Student: The target is a bacterial HicB family antitoxin: MLKYKEYIGNNIEYDAEGKIFTGEVLGLRTVLTFQGRTPEEVETSFKETIDLYIEMCKQDDVSPERPYSGKFNVRIPPELHREIALQASAEKMSINDWAIKAFEKAVQ

The starting nanobody, numbered sequentially along its chain, is: QVQLVESGGGLVQPGGSLRLSCAASGFTFSSYYMNWVRQPPGKGLEWVSDISGDGDSTTYADSVEGRFTIIRDNDKKMVYLQMTSLKTEDTAVYYCARGPPYKGGVYTNRVLFYEGQGTQVTVSS

The two are predicted to dock like this:
Amino acid sequence: MLKYKEYIGNNIEYDAEGKIFTGEVLGLRTVLTFQGRTPEEVETSFKETIDLYIEMCKQDDVSPERPYSGKFNVRIPPELHREIALQASAEKMSINDWAIKAFEKAVQ
Amino acid sequence: QVQLVESGGGLVQPGGSLRLSCAASGFTFSSYYMNWVRQPPGKGLEWVSDISGDGDSTTYADSVEGRFTIIRDNDKKMVYLQMTSLKTEDTAVYYCARGPPYKGGVYTNRVLFYEGQGTQVTVSS
């Protein structure tokens, strides 16, 4: 997993025909890929790809997309929704705060 | 306002041919690499081909090389994908994508902006 300017590079795979490692930047609609034959080349390519993306966004007068905004939607059964709302109310917290705690436990 | 509008998809039999078109607007067309990408049913995006700003340099994915030809017309701001010897594996939604600025070199990193809804190609007996 690579990190640069809040972007995450992963899904690094080996292409045996090209004898090269390839990876992608996660969490964006824009397709950002990078490659290299050594760990150093892969990391350099990743950083250059991010810098190119930011420059192209600047030329278009748009803000670069941020990966993993911290917002996403879920659809859950109505009975689970009600149970979550009751538990959050009983603990005097928002549903959002309740869900953060549940997610934190789940990802440990 | 960058816009890319794909057309020309359809249903063809294996061995058949199609020509896809992409109309571009909202940017200096000849300054950028242009690309085709595709999304097969139930799979992620797959890069297909690119073409340099002047049209002199083209590259292709191994799976389509020899069968597909990317063409651009800078006066009309159009990109085409001429497809021949189509296989069932070519079934996908095809998107046109704007690549990096052209500087007369070969690009190995991909920064691809795609905007359109794509055009469906279905290759079936």

All the structures and binding effects we discuss are computed predictions, not measurements.

Compared with the starting design, does the L112V version bind better?

Tutor: No, predicted binding declines. Binder L112 pairs backbone to backbone with target strand residue V31 and rests its side chain against it. Valine is shorter and branches closer to the backbone, so it may fit less well, but the variant has no reliable pose to confirm that.

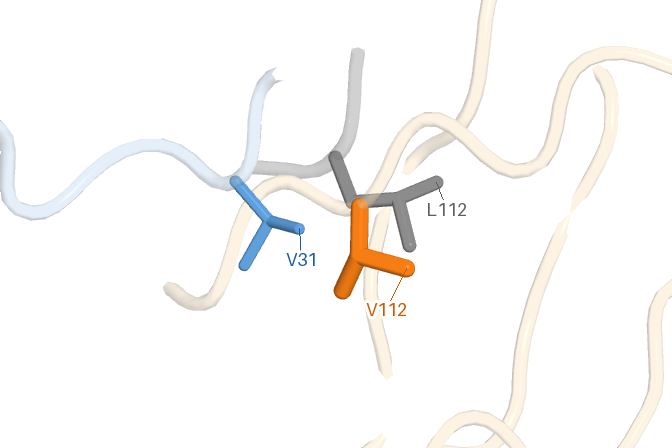
L112V laid onto the earlier pose beside target V31, with the old side chain gray, the new one orange and target residues blue. Throughout, dashed lines are the polar contacts of just the one model drawn; the text counts only contacts that most of the models share.

Student: Does combining Y32L and L112W tend to improve or spoil binding?

Tutor: It tends to spoil it in the predictions. Besides altering the contact with target V31, this removes binder Y32, which lies against target M56 and hydrogen-bonds to Q59. A leucine side chain cannot make that bond. No dependable pose emerges, and either substitution could be responsible.

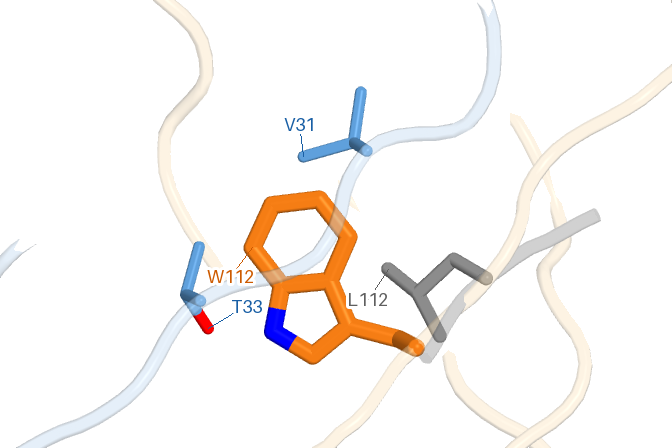
L112W beside target V31 and T33.

Student: Suppose someone swaps in G53D and F113M. Is that an upgrade?

Tutor: Yes, a predicted upgrade, and both enter the running best. Binder position 53 has no lasting target contact before or after. Binder F113 sits against target T30, Y53, M56 and C57, and methionine keeps all but C57.

Elsewhere, binder V2 meets target D60, binder Y107 meets target Q35, and binder R110 gains a hydrogen bond to target T49. Binder N109 loses its bonds to target S45 and T49, while binder D62 is no longer near the like-charged target E17. Flexible methionine may let the interface settle differently, but this step cannot credit either substitution alone.

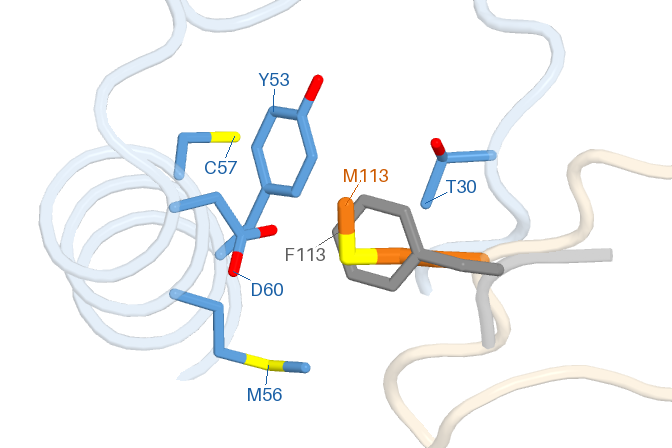
F113M with target T30, Y53, M56, C57 and D60.

Student: Claim: the variant with P101W and Y114W binds better than the running best. Agree or disagree?

Tutor: Disagree; it is predicted to bind far worse. Binder P101 leans on M56 of the target helix, while binder Y114 touches target loop residue R29 and hydrogen-bonds to it through its own backbone. Bulky tryptophans may crowd these sites, and losing proline may loosen the binder loop, but there is no trustworthy pose to inspect.

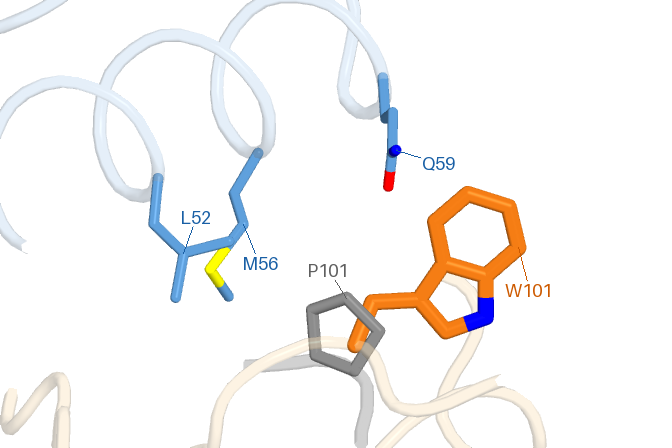
P101W with target L52, M56 and Q59.

Student: Against the running best, does G99M improve binding?

Tutor: No, modelled binding declines sharply, with no convincing pose. Binder G99 only grazes target M56. There may be no room for a side chain, or the loop may need backbone angles that glycine adopts most easily.

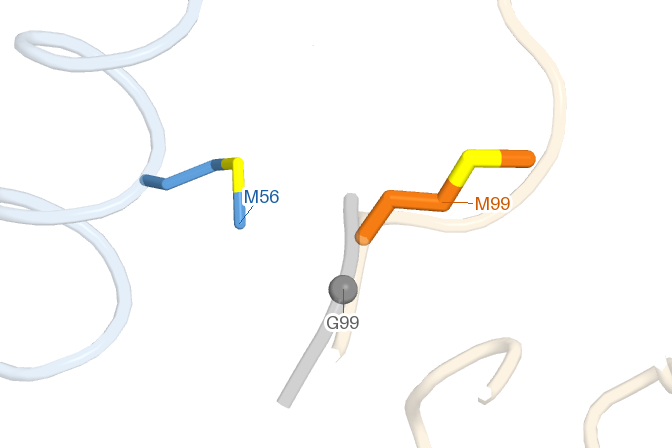
G99M beside target M56.

Student: Do N109S and R110H together tend to help or spoil binding?

Tutor: They are predicted to spoil it badly. Binder N109 only brushes target T33, and serine makes no steady contact. Binder R110 pairs with the backbone of target T33 and reaches the helix, hydrogen-bonding to T49 and the backbone of S45.

Histidine keeps the pairing and touches target T33, Q35 and T49, but loses the helix hydrogen bonds. Binder Y107 also leaves target Q35. Histidine's shorter reach is a plausible cause, though N109S may contribute.

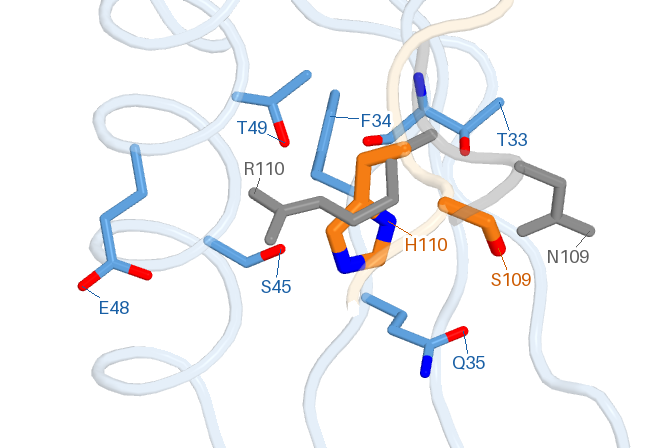
R110H and N109S with target T33, F34, Q35, S45, E48 and T49.

Student: Would swapping in L112N be an upgrade?

Tutor: No, a large computed downgrade, leaving no reliable pose. Asparagine is close to leucine in size but polar, which probably makes it a poor partner for the hydrophobic side chain of target V31.

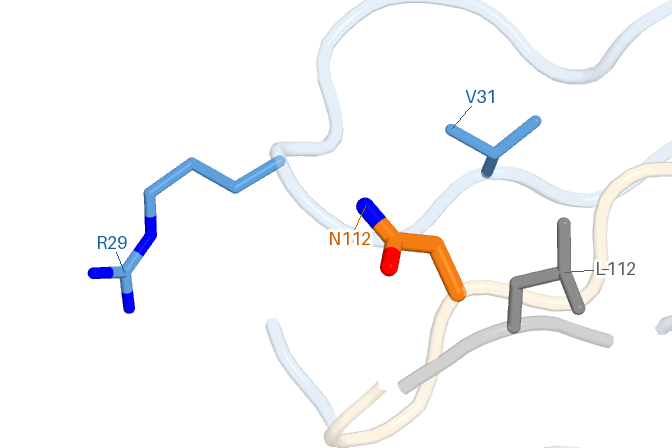
L112N near target R29 and V31.

Student: Claim: L112Y makes a better binder than the running best. Do you agree?

Tutor: I disagree; expected binding is far worse. Tyrosine offers hydrophobic surface, but its long, rigid ring may not fit where leucine meets target V31. The variant's placement is too uncertain to show this directly.

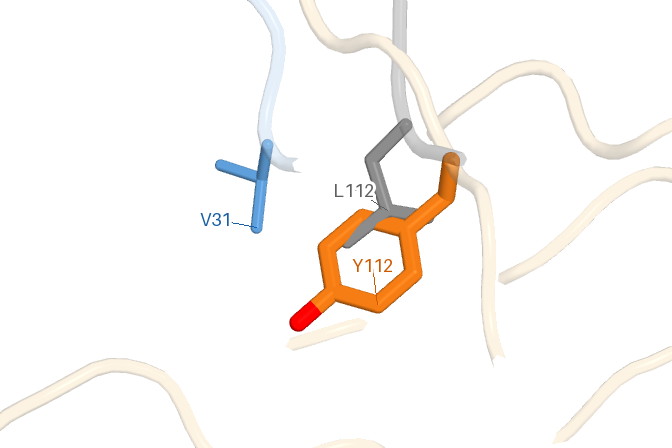
L112Y beside target V31.

Student: Does the L112D version bind better than the running best?

Tutor: No, predicted binding falls steeply, and no clear pose forms. Taking leucine's place against target V31 would probably mean stripping water from a charged group, which is costly beside a nonpolar partner.

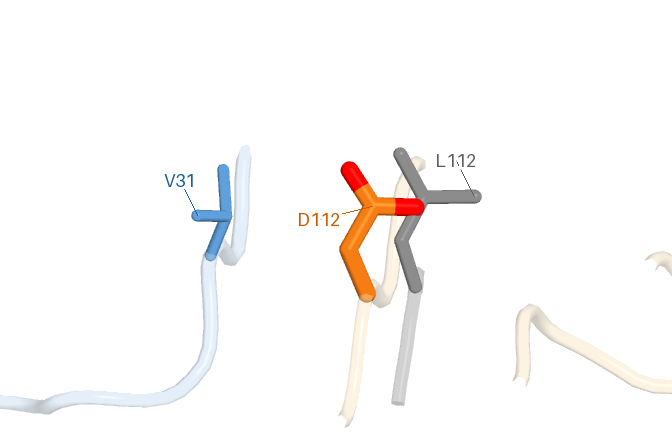
L112D beside target V31.

Student: Does pairing P100L with Y102I improve binding or spoil it?

Tutor: It spoils modelled binding severely. Binder P100 rests on target L52, whereas binder Y102 has no consistent contact in the running best. Leucine remains hydrophobic but lacks the ring that restrains proline's backbone, so loop shape may matter. The pose is uncertain, and the substitutions cannot be judged separately.

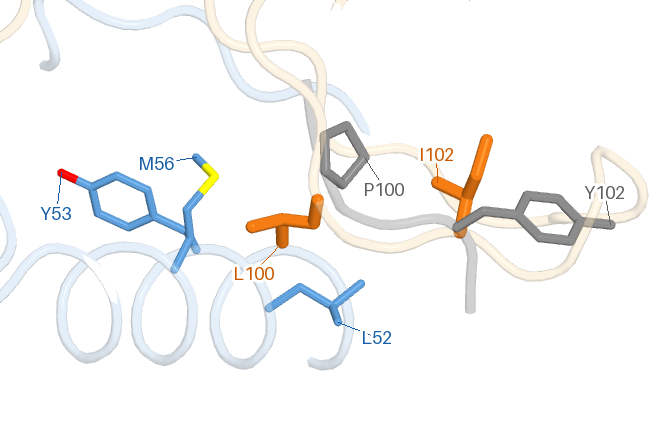
P100L and Y102I with target L52, Y53 and M56.

Student: Suppose R98P and Y107V go in. Is that an upgrade?

Tutor: No, a major predicted downgrade, without a credible pose. Binder R98 lies against target M56 and forms a salt bridge with D60, while binder Y107 touches target Q35. Proline removes the charge and constrains the backbone, and valine has much less reach than tyrosine. Either could do the damage.

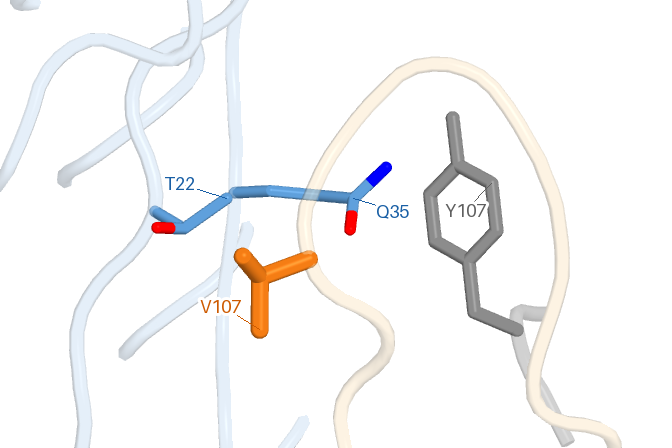
Y107V laid onto the earlier pose, with target T22 and Q35.

Student: Claim: the V106D variant beats the running best. Agree or disagree?

Tutor: Agree, it is predicted to bind better, so V106D joins G53D and F113M in the running best. Neither valine nor aspartate holds a steady target contact here. However, neighbouring binder Y107 now hydrogen-bonds to the backbone of target T33 and F34 and nestles against F34. The benefit seems indirect, perhaps through a loop shape that presents the tyrosine to the target strand.

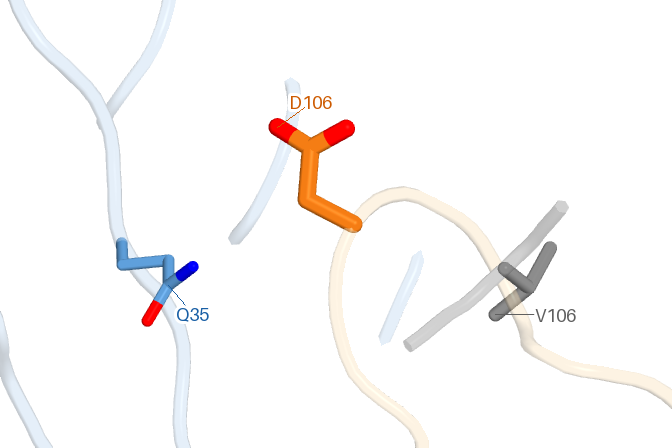
V106D near target Q35, with the old binder laid onto the new pose.

Student: Compared with that running best, does the version with P100K and L112V bind better?

Tutor: No, computed binding drops a long way, and no dependable pose remains. Lysine puts a charge where binder P100 meets hydrophobic target L52, while valine shortens the side chain facing target V31. Both nonpolar contacts may suffer, but this step cannot divide the blame.

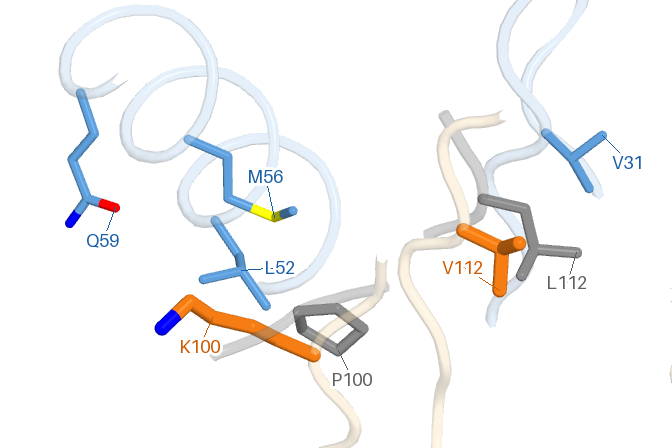
L112V and P100K with target V31, L52, M56 and Q59.

Student: Does R110Y tend to improve or spoil binding?

Tutor: It is expected to spoil it greatly. Tyrosine preserves the backbone pairing with target T33, but loses arginine's hydrogen bonds to target S45 and T49 and its packing against T49 and L52. Binder Y107 also loses its newly gained strand contacts. As with histidine, a ring seems unable to replace a long, flexible side chain with a hydrogen-bonding tip.

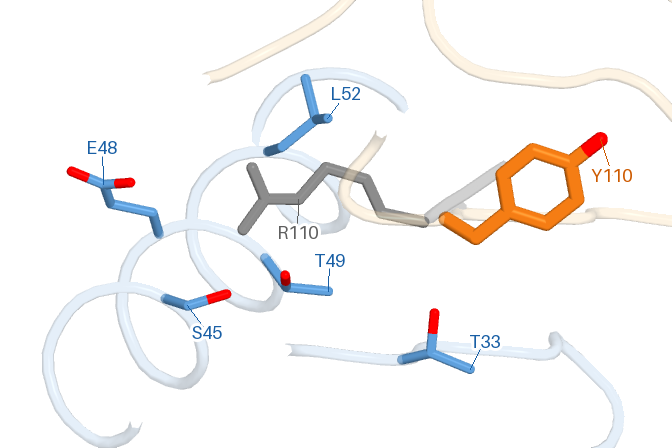
R110Y with target T33, S45, E48, T49 and L52.

Student: Suppose someone swaps in D54S. Would that be an upgrade?

Tutor: No, more of a wash in the predictions, so the running best keeps D54. Neither aspartate nor serine at this binder position stays in touch with the target, which fits the lack of effect.

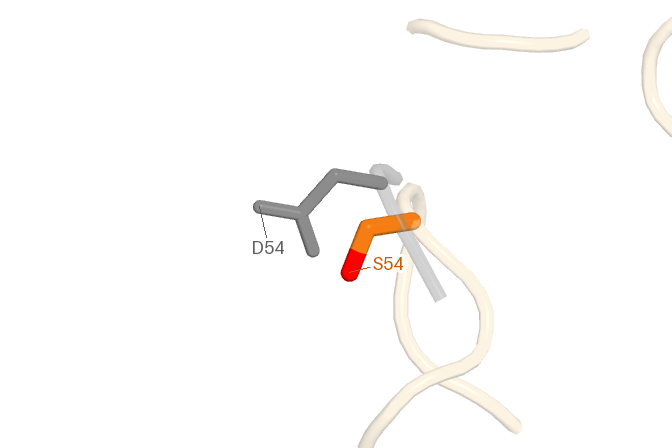
D54S, with no target residue close enough to be drawn.

Student: Claim: the L112A variant is a better binder than the running best. Agree or disagree?

Tutor: Disagree; its modelled binding is far worse. Alanine keeps the backbone hydrogen bond with target V31 but loses the side-chain packing, and the binder shifts. Binder V37 and L45 now meet target V31, with L45 also touching target R29. Meanwhile, binder V2 leaves target D60, binder Y32 leaves target M56, and binder Y107 loses its bond to the backbone of target T33. Leucine's side chain apparently helps hold the whole interface in position.

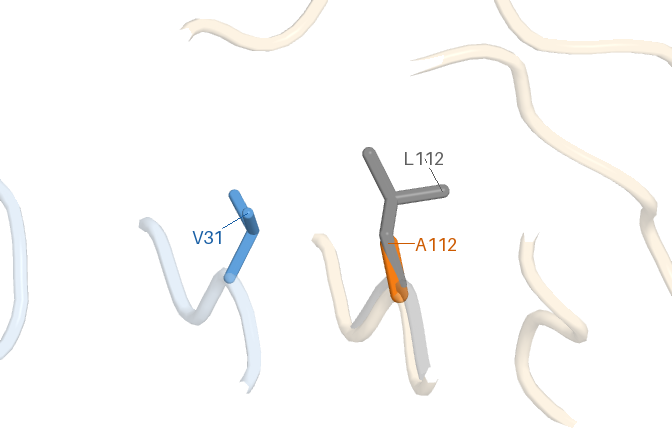
L112A beside target V31.

Student: Does L112V on its own improve binding over the present running best?

Tutor: No, predicted binding declines heavily, again without a reliable pose. Valine probably cannot reproduce leucine's fit against target V31, even with the gains elsewhere. It also shows that the earlier pairing with P100K cannot tell us whether that lysine is harmful.

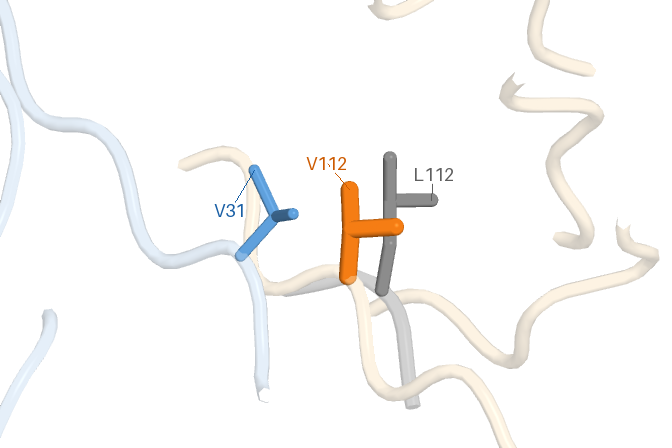
L112V beside target V31.

Student: Which design comes out best overall?

Tutor: The one carrying G53D, V106D and F113M. It is predicted to bind far better than the start, with moderate confidence in its interface. Its sequence is: QVQLVESGGGLVQPGGSLRLSCAASGFTFSSYYMNWVRQPPGKGLEWVSDISDDGDSTTYADSVEGRFTIIRDNDKKMVYLQMTSLKTEDTAVYYCARGPPYKGGDYTNRVLMYEGQGTQVTVSS

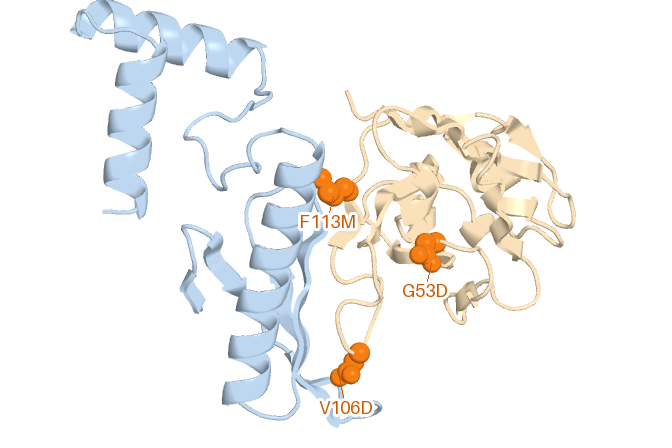
The final complex, with the target pale blue, the binder pale orange and the side chains from G53D, V106D and F113M as orange spheres.

Student: What does this target want from a binder?

Tutor: The predictions favor a loop that pairs with the target strand while covering the adjacent helix. Binder R110 and L112 supply backbone bonds to target T33 and V31, and their side chains matter too. Arginine reaches target S45 and T49, while leucine outperforms every smaller, polar, charged or aromatic replacement tried.

Binder P100, P101, V111 and M113 provide nonpolar cover for target L52, Y53 and M56. Around them, the favored design has positive R98 opposite target D60, and binder tyrosines 32, 107 and 114 engaging target Q59, the strand and R29, respectively. Aspartate at binder position 106 appears to help indirectly.

The predictions argue against rings at binder position 110, a bulky replacement for binder G99, and giving up binder L112. They also suggest keeping the two loop prolines, though that evidence comes only from paired substitutions.